A helical surface that mixes exposed hydrocarbon with polar and charged groups poses a double problem: a binder must cover the nonpolar side chains without stranding the polar ones away from water or a partner. The site considered here is such a surface, on a metal-sensitive transcriptional regulator from Bacillota. All structures and binding effects below are model predictions, and none is an experimental finding.

The target sequence, which may be one domain of the protein, is: MANYDKDSVQRRLRRIEGQIKGIQRMIEEERGCNDILIQISAVRSAVNRVGGIVLENHLNHCMMKCKNEGNEQEKTIDELIETMIGFLK

The starting design, an 87-residue minibinder, is: PSALELAMEHAAQHFNVLQQFVKLLKAAPLKKVYRQTKKVFNKVVDLIDEVYEEYPEDKDEIDEYFKDPEKKLKEYKKLLEEFEKKH

Computed backbone of the complex, before any changes:
């Protein structure tokens, strides 16, 4: 389905998992809230980068599908718009 | 990551989505795509301006991070204005 480098995305996700475990340790160690929130923000940014990769490949796939099918184009475009806007929420 | 880096990454997320909306608008030049592209474009401009305003002494770092976004934003503004003229 998606035409992205699966191994690259998996490596990014494994790094994110390590970052989350680090946050868990910071909470257990009762580290300052500001430090924890900074790390939470870093995780959010890393997840968003993965989401951006997936979103770009989804858009490319849908645009190729629209070229080939024609008469489902407007429904596919509506769904793309909702997905892209939802990614920013 | 520093507060500057987090602010730049937030703006970059919106910039990436804007690029996808521009691709979509070129492939499907519909009014509904245009309206969303323009909304995201305006948000990207606001977010980038806010980064420069909050971190005025870091201009060179911000320029390097976005790779001088002015050229791309000018290109997208022109495309949006051309669409508006036709519709």
């Amino acid at each position: 389905m998606a035409n992205y480098d699966k191994d690259s995305v998996q490596r990014r996700l494994r790094r994110i998992e390590g970052q989350i475990k680090g946050i868990q340790r910071m909470i257990e160690e009762e580290r300052g809230c500001n430090d924890i929130l900074i790390q939470i923000s870093a995780v959010r940014s890393a997840v968003n980068r993965v989401g951006g990769i997936v979103l770009e490949n989804h858009l490319n796939h849908c645009m190729m599908k629209c070229k080939n099918e024609g008469n489902e184009q407007e429904k596919t475009i509506d769904e793309l718009i909702e997905t892209m806007i939802g990614f920013l929420k | 990551p520093s507060a500057l880096e987090l602010a730049m990454e937030h703006a970059a997320q919106h910039f990436n989505v804007l690029q996808q909306f521009v691709k979509l608008l070129k492939a499907a030049p519909l009014k509904k795509v245009y309206r969303q592209t323009k909304k995201v474009f305006n948000k990207v401009v606001d977010l980038i301006d806010e980064v420069y305003e909050e971190y005025p002494e870091d201009k060179d770092e911000i320029d390097e991070y976005f790779k001088d976004p002015e050229k791309k934003l000018k290109e997208y503004k022109k495309l949006l204005e051309e669409f508006e003229k036709k519709h």

The binder initially meets the target's helices through its first helix, the following loop and part of its second helix. Each trial applies one or more mutations to the incumbent, the best design so far, and mutations are carried forward only when the variant outranks it.

Trial 1 tests A27M. Provided this mutation is present, the binder's predicted hold on the target stays about the same. Ala27, at the end of the binder's first helix, only grazes target Met63 and Gln73, whereas methionine settles against Met63. The added contact brings no evident advantage, and alanine stays.

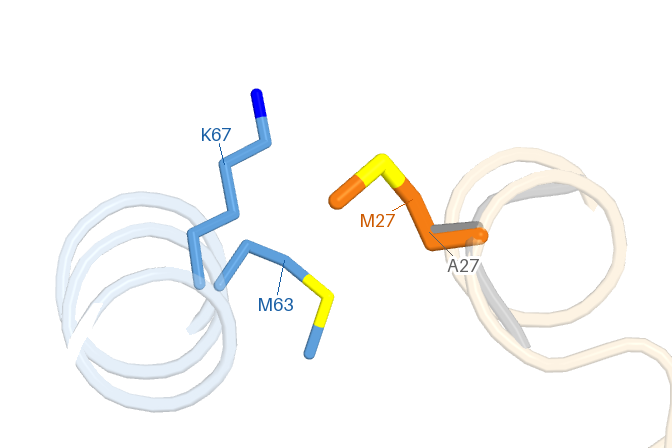
A27M near target Met63 and Lys67, with the old side chain in gray, the new one in orange and target residues in blue. Each close-up shows one of several predicted models, with close polar atoms joined by dashes; the text counts only contacts that most of the models share.

Were the binder to take on E9D, as in trial 2, the modelled result would be essentially unchanged binding. Glu9 in its first helix lies against target Ser45, hydrogen bonds to it and forms a salt bridge with Arg49. The shorter aspartate keeps only the hydrogen bond, and binder Ala28 and Leu30 leave target Ile77. These losses appear tolerable, but the mutation is not adopted.

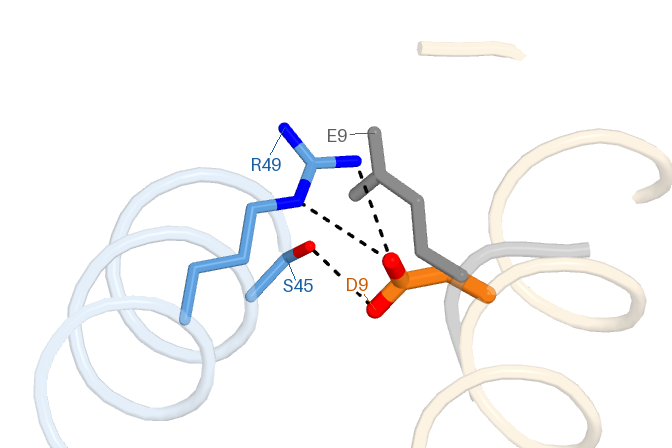
E9D beside target Ser45 and Arg49.

In trial 3, A28F in the binder is expected to raise affinity for the target. Ala28, in the loop after the first helix, reaches only target Ile77, while phenylalanine also covers Cys66 and Gln73. The ring probably buries surface that a methyl group leaves exposed, outweighing the lost contact between binder Leu24 and Ile77. This variant becomes the incumbent.

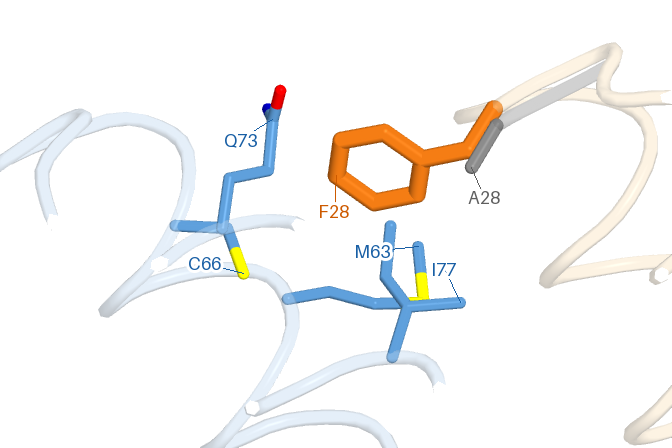
A28F among target Met63, Cys66, Gln73 and Ile77.

Introducing K32N in trial 4 yields no appreciable shift in computed binding. Lys32, on the binder's second helix, forms salt bridges with target Glu74 and Asp78, which asparagine replaces with a hydrogen bond to Asp78. Binder Lys23 also loses its salt bridge to target Glu56, and binder Gln13 its contact with Leu88. Ion pairs may add little here because water competes for the charges. Lys32 is retained.

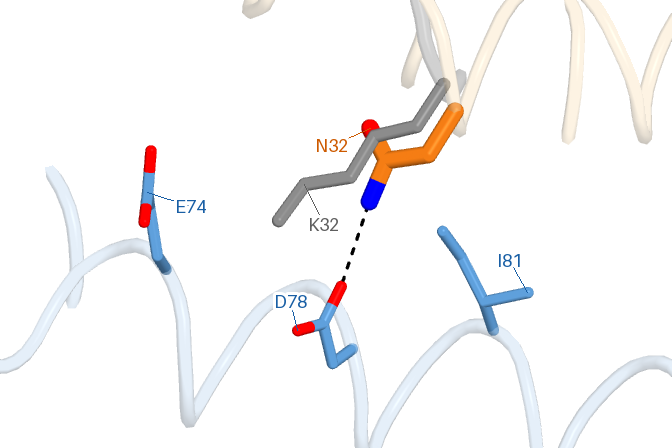
K32N facing target Glu74, Asp78 and Ile81.

The binder bearing L24T, in trial 5, is predicted to engage the target less tightly than the incumbent does. Leu24 in the first helix rests against target Leu59 and Leu80. Threonine merely skims these and Met84, and binder Gln13 parts from target Leu88. A shorter, partly polar side chain probably underfills this hydrophobic patch, and leucine stays.

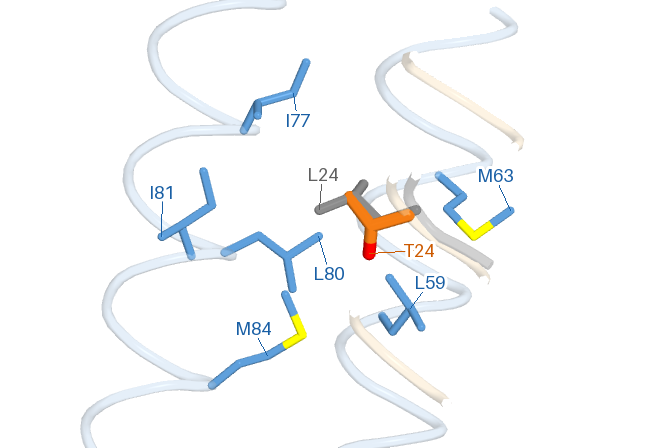
L24T with target Leu59, Met63, Ile77, Leu80, Ile81 and Met84.

Incorporating Q36I in trial 6 reduces predicted affinity. Gln36, on the binder's second helix, lies across target Ile81 and Ile85, but isoleucine makes only marginal contact with Ile81. Binder Gln13 again loses target Leu88. Although isoleucine is more hydrophobic, its branching close to the backbone may keep it from reaching this surface. The mutation is discarded.

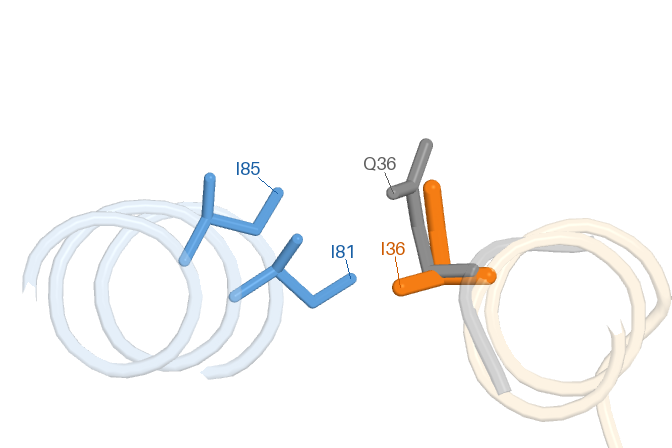
Q36I next to target Ile81 and Ile85.

Trial 7 tests Q20M. Provided methionine occupies this position, the binder's modelled hold on the target tightens. Gln20 in the first helix contacts target Glu56 and Leu59. Methionine keeps both and adds Leu55 and Met84, although binder Lys23 comes away from Leu59. A flexible nonpolar chain plausibly suits these hydrophobic neighbours better than an amide does. Q20M joins A28F in the incumbent.

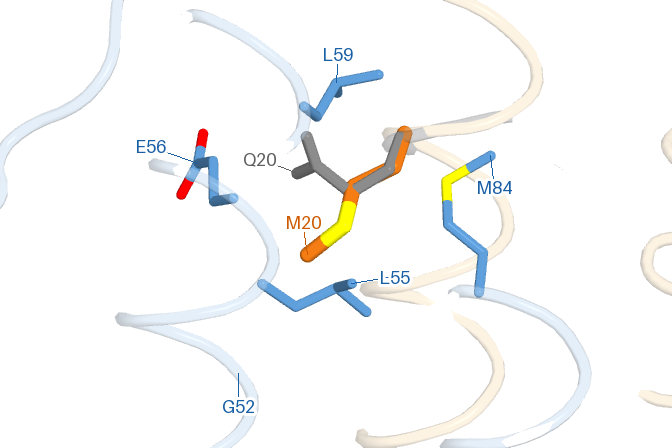
Q20M among target Gly52, Leu55, Glu56, Leu59 and Met84.

Were this new incumbent to take on E9D, as in trial 8, the expected result would again be little change in binding. This time aspartate preserves both the hydrogen bond to target Ser45 and the salt bridge to Arg49, while binder Gln13 loses target Leu88. Aspartate thus ranks level with glutamate whether or not the bridge forms, suggesting that the bridge contributes little. Glu9 remains.

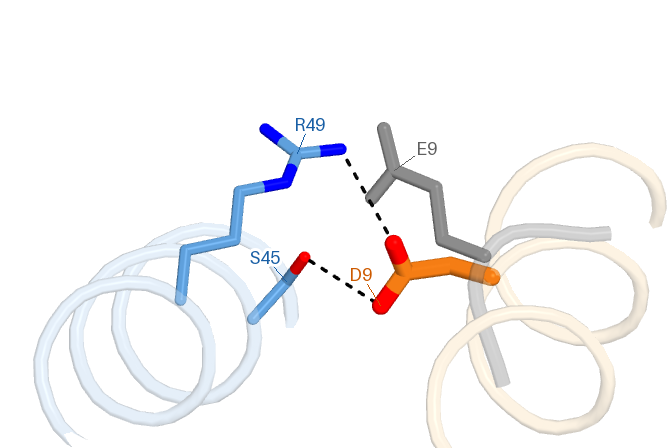
E9D in the updated binder, with target Ser45 and Arg49.

In trial 9, M20S in the binder is expected to lower affinity. Serine gives up methionine's packing against target Leu55, Glu56, Leu59 and Met84, and only brushes Leu59 and Met84. Binder Lys23 regains Leu59, but binder Gln13, Leu24 and Leu30 lose target Leu88, Met63 and Ile77, respectively. Together with the glutamine comparison, this suggests a need for both reach and nonpolar character. Met20 is kept.

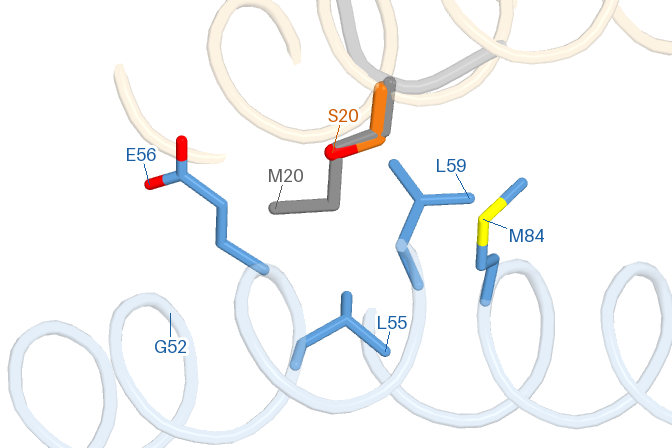
M20S with target Gly52, Leu55, Glu56, Leu59 and Met84.

Introducing E9Y in trial 10 produces no clear shift in predicted binding. Tyrosine leans on target Ser45 but makes neither glutamate's hydrogen bond to it nor the salt bridge to Arg49. Binder Gln13 gains a hydrogen bond to the backbone of target Phe87. Either the new contacts compensate or the old ones matter little, and the incumbent stands.

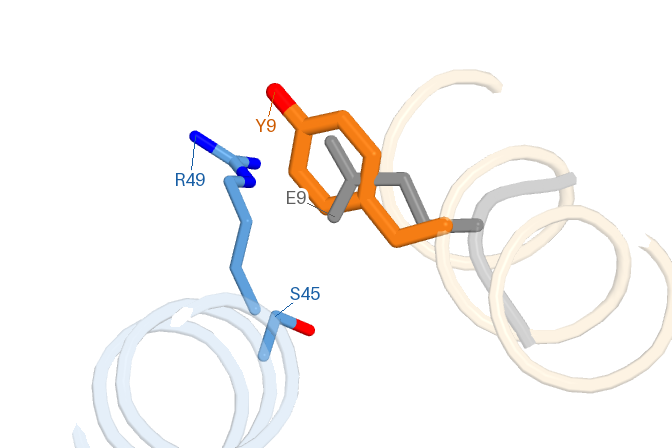
E9Y beside target Ser45 and Arg49.

The binder bearing A27V, in trial 11, is computed to engage the target about as tightly as the incumbent does. Valine turns alanine's glancing contact with target Met63 into firmer packing, but binder Phe28 loses Met63 and binder Leu30 loses target Ile77. Contact seems to be redistributed among neighbours without net benefit, and Ala27 stays.

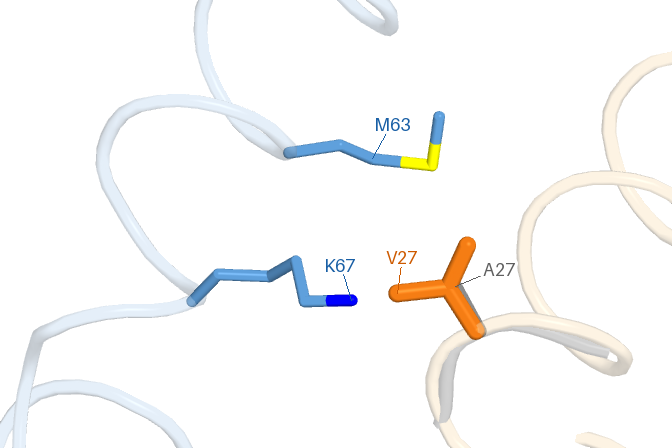
A27V near target Met63 and Lys67.

Incorporating A3W, N16H and Q36N together in trial 12 boosts predicted affinity. In the binder's first helix, Ala3 has no stable partner, whereas tryptophan hydrogen bonds to target Asn34 and covers Leu37, Ile38 and Ser41. Further along, Asn16 scarcely reaches target Gly52, while histidine sits against it and hydrogen bonds to Glu56. On the second helix, Asn36 maintains glutamine's contact with target Ile81. Binder Pro1 and Gln13 lose target Ala42 and Leu88, respectively. The new rings may supply the gain, but no mutation is tested alone. All three pass into the incumbent.

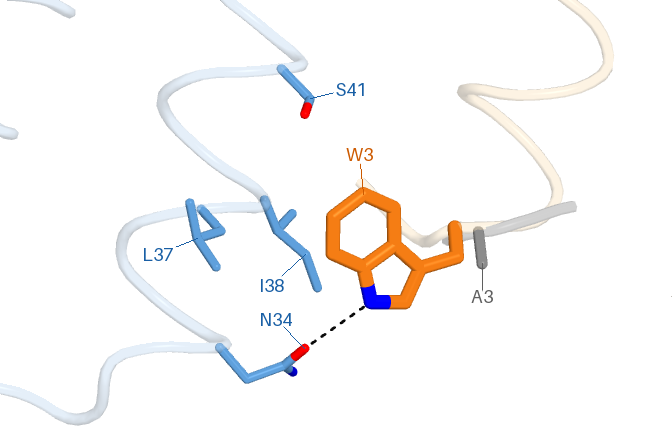
A3W with target Asn34, Leu37, Ile38 and Ser41.

Trial 13 combines K23L, K32W and N36F. Provided all three are present, the binder's predicted hold loosens greatly. In the incumbent, Lys23 of the first helix hydrogen bonds to target Asn60 and contacts Met63. On the second helix, Lys32 pairs with target Glu74 and Asp78 and, like Asn36, touches Ile81. The variant cannot be placed reliably on the target, so its contacts cannot explain the result. Crowding by the aromatic side chains is only a conjecture, and the set is rejected.

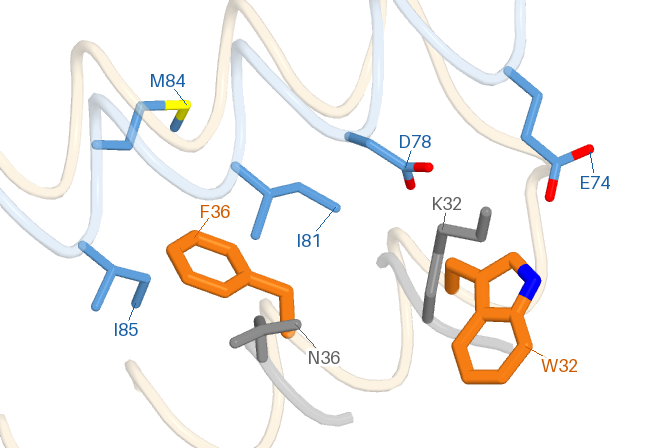
K32W and N36F, with the variant superimposed on the incumbent's pose, near target Glu74, Asp78, Ile81, Met84 and Ile85.

Were the binder to take on E70K, as in trial 14, modelled binding would be much the same. This position lies on its third helix, where neither glutamate nor lysine makes a persistent contact with the target. The charge reversal is presumably too remote to matter and is not carried forward.

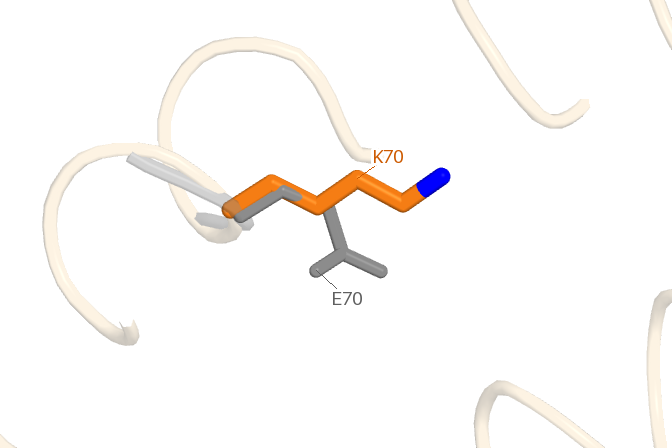
E70K, with no target residue near enough to be drawn.

In trial 15, E9Q, V17W and K32Y in the binder are expected to lower affinity sharply. Gln9 keeps the hydrogen bond to target Ser45 but forfeits the Arg49 salt bridge. Trp17, in the first helix, contacts target Phe87 and Leu88 as valine does. Tyr32 stays on target Ile81 and trades lysine's salt bridges for packing against Asp78 and a hydrogen bond to Glu82. Binder Lys23 and Leu24 gain target Leu59 and Ile81, but binder Gln13, His14 and His16 lose Phe87, Leu88 and Gly52, respectively. Losses so near position 17 suggest that tryptophan displaces its neighbours, though its effect is not isolated. None of the mutations is kept.

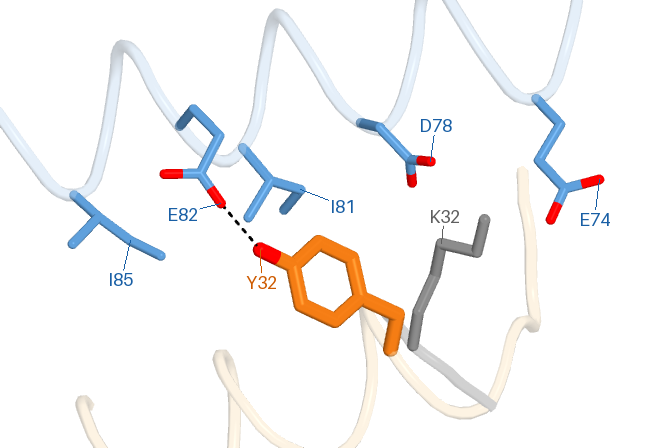
K32Y with target Glu74, Asp78, Ile81, Glu82 and Ile85.

Introducing V40Q in trial 16 gives no notable shift in computed binding. Val40, on the binder's second helix, rests on target Leu88, which glutamine only grazes. Binder Gln13 and Phe21 also lose target Phe87 and Ile85, respectively. The contacts do not explain why these losses are tolerated. Val40 remains.

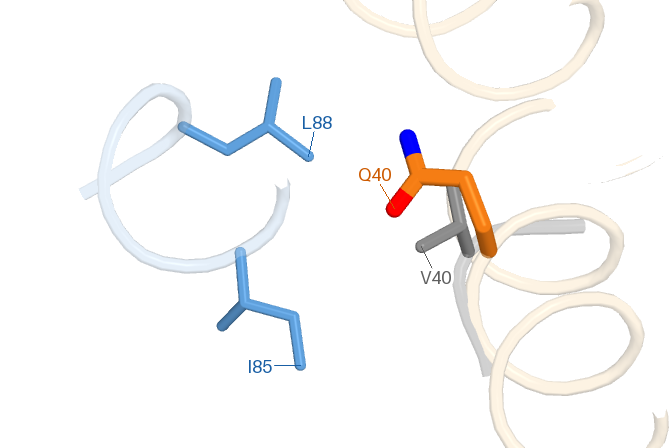
V40Q next to target Ile85 and Leu88.

The binder bearing Q13L, in trial 17, is predicted to engage the target about as tightly as the incumbent does. Gln13 in the first helix hydrogen bonds to target Asn48 and lies against both it and Phe87. Leucine loses the bond but extends the packing to Leu88. The exchange appears roughly even, and glutamine is retained.

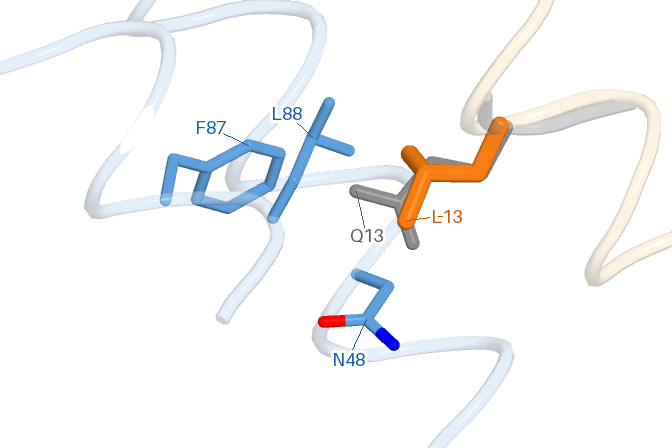
Q13L among target Asn48, Phe87 and Leu88.

Incorporating V17W, M20L and F28Q in trial 18 greatly reduces predicted affinity. Trp17 adds target Gly52 and Leu55 to valine's contacts, but Leu20 keeps only Glu56, giving up methionine's Gly52, Leu55 and Leu59. Gln28 retains target Ile77 while losing Met63, Cys66 and Gln73. Binder Gln13 shifts from target Phe87 to Ser45, binder His14 and His16 lose Leu88 and Gly52, and binder Lys23 gains Leu59. Bulk at position 17 and thinner packing at 20 and 28 may all contribute. The incumbent is unchanged.

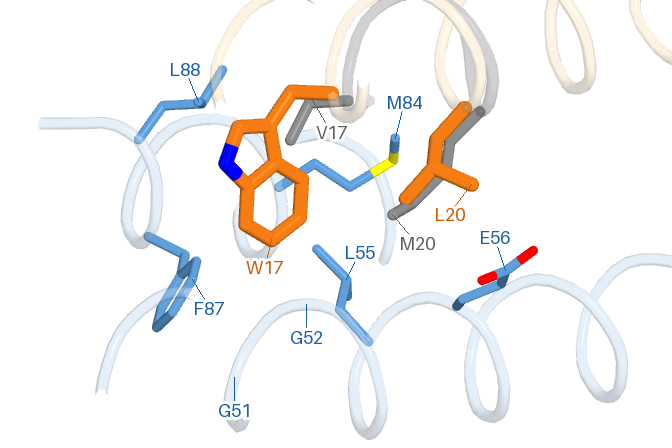
V17W and M20L with target Gly51, Gly52, Leu55, Glu56, Met84, Phe87 and Leu88.

The best design overall is the variant from trial 12, which carries A3W, N16H, Q20M, A28F and Q36N. Its predicted binding is far better than that of the starting design, and its interface is modelled with confidence.

Its sequence is: PSWLELAMEHAAQHFHVLQMFVKLLKAFPLKKVYRNTKKVFNKVVDLIDEVYEEYPEDKDEIDEYFKDPEKKLKEYKKLLEEFEKKH

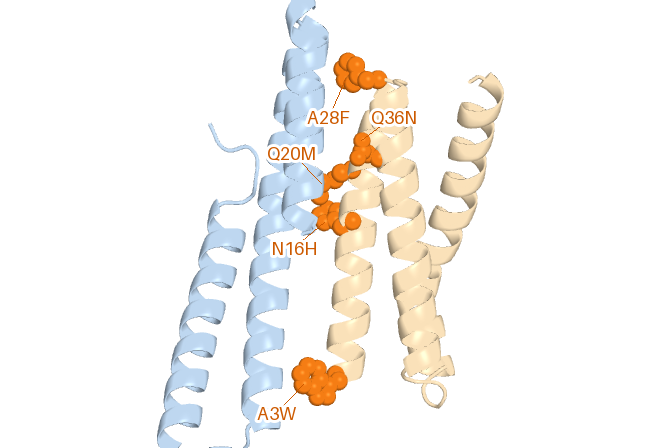
The whole final complex, with the target in pale blue, the binder in pale orange and side chains that differ from the start as orange spheres.

Against this target, the predictions favor well-fitted nonpolar side chains along the binder's first helix and the following loop. The clearest preferences are for a long, flexible methionine at position 20 against target Leu55 and Leu59, a leucine at 24 against Leu59, Met63 and Leu80, and an aromatic ring at 28 spanning Met63, Cys66, Gln73 and Ile77. Binder Val17 and Phe21 extend this surface toward target Ile81, Met84, Ile85, Phe87 and Leu88, although neither is varied alone. Binder Trp3 and His16, which combine packing with hydrogen bonds, are favored as a group with Asn36.

The predictions are more permissive at binder positions 9, 13, 27, 32 and 40, where the single mutations tried change little, even when salt bridges are lost. They favor avoiding small polar residues at 20 and 24, and isoleucine at 36. They also disfavor the tested combinations that place tryptophan at 17 or aromatic residues at both 32 and 36, although the individual contributions remain unresolved.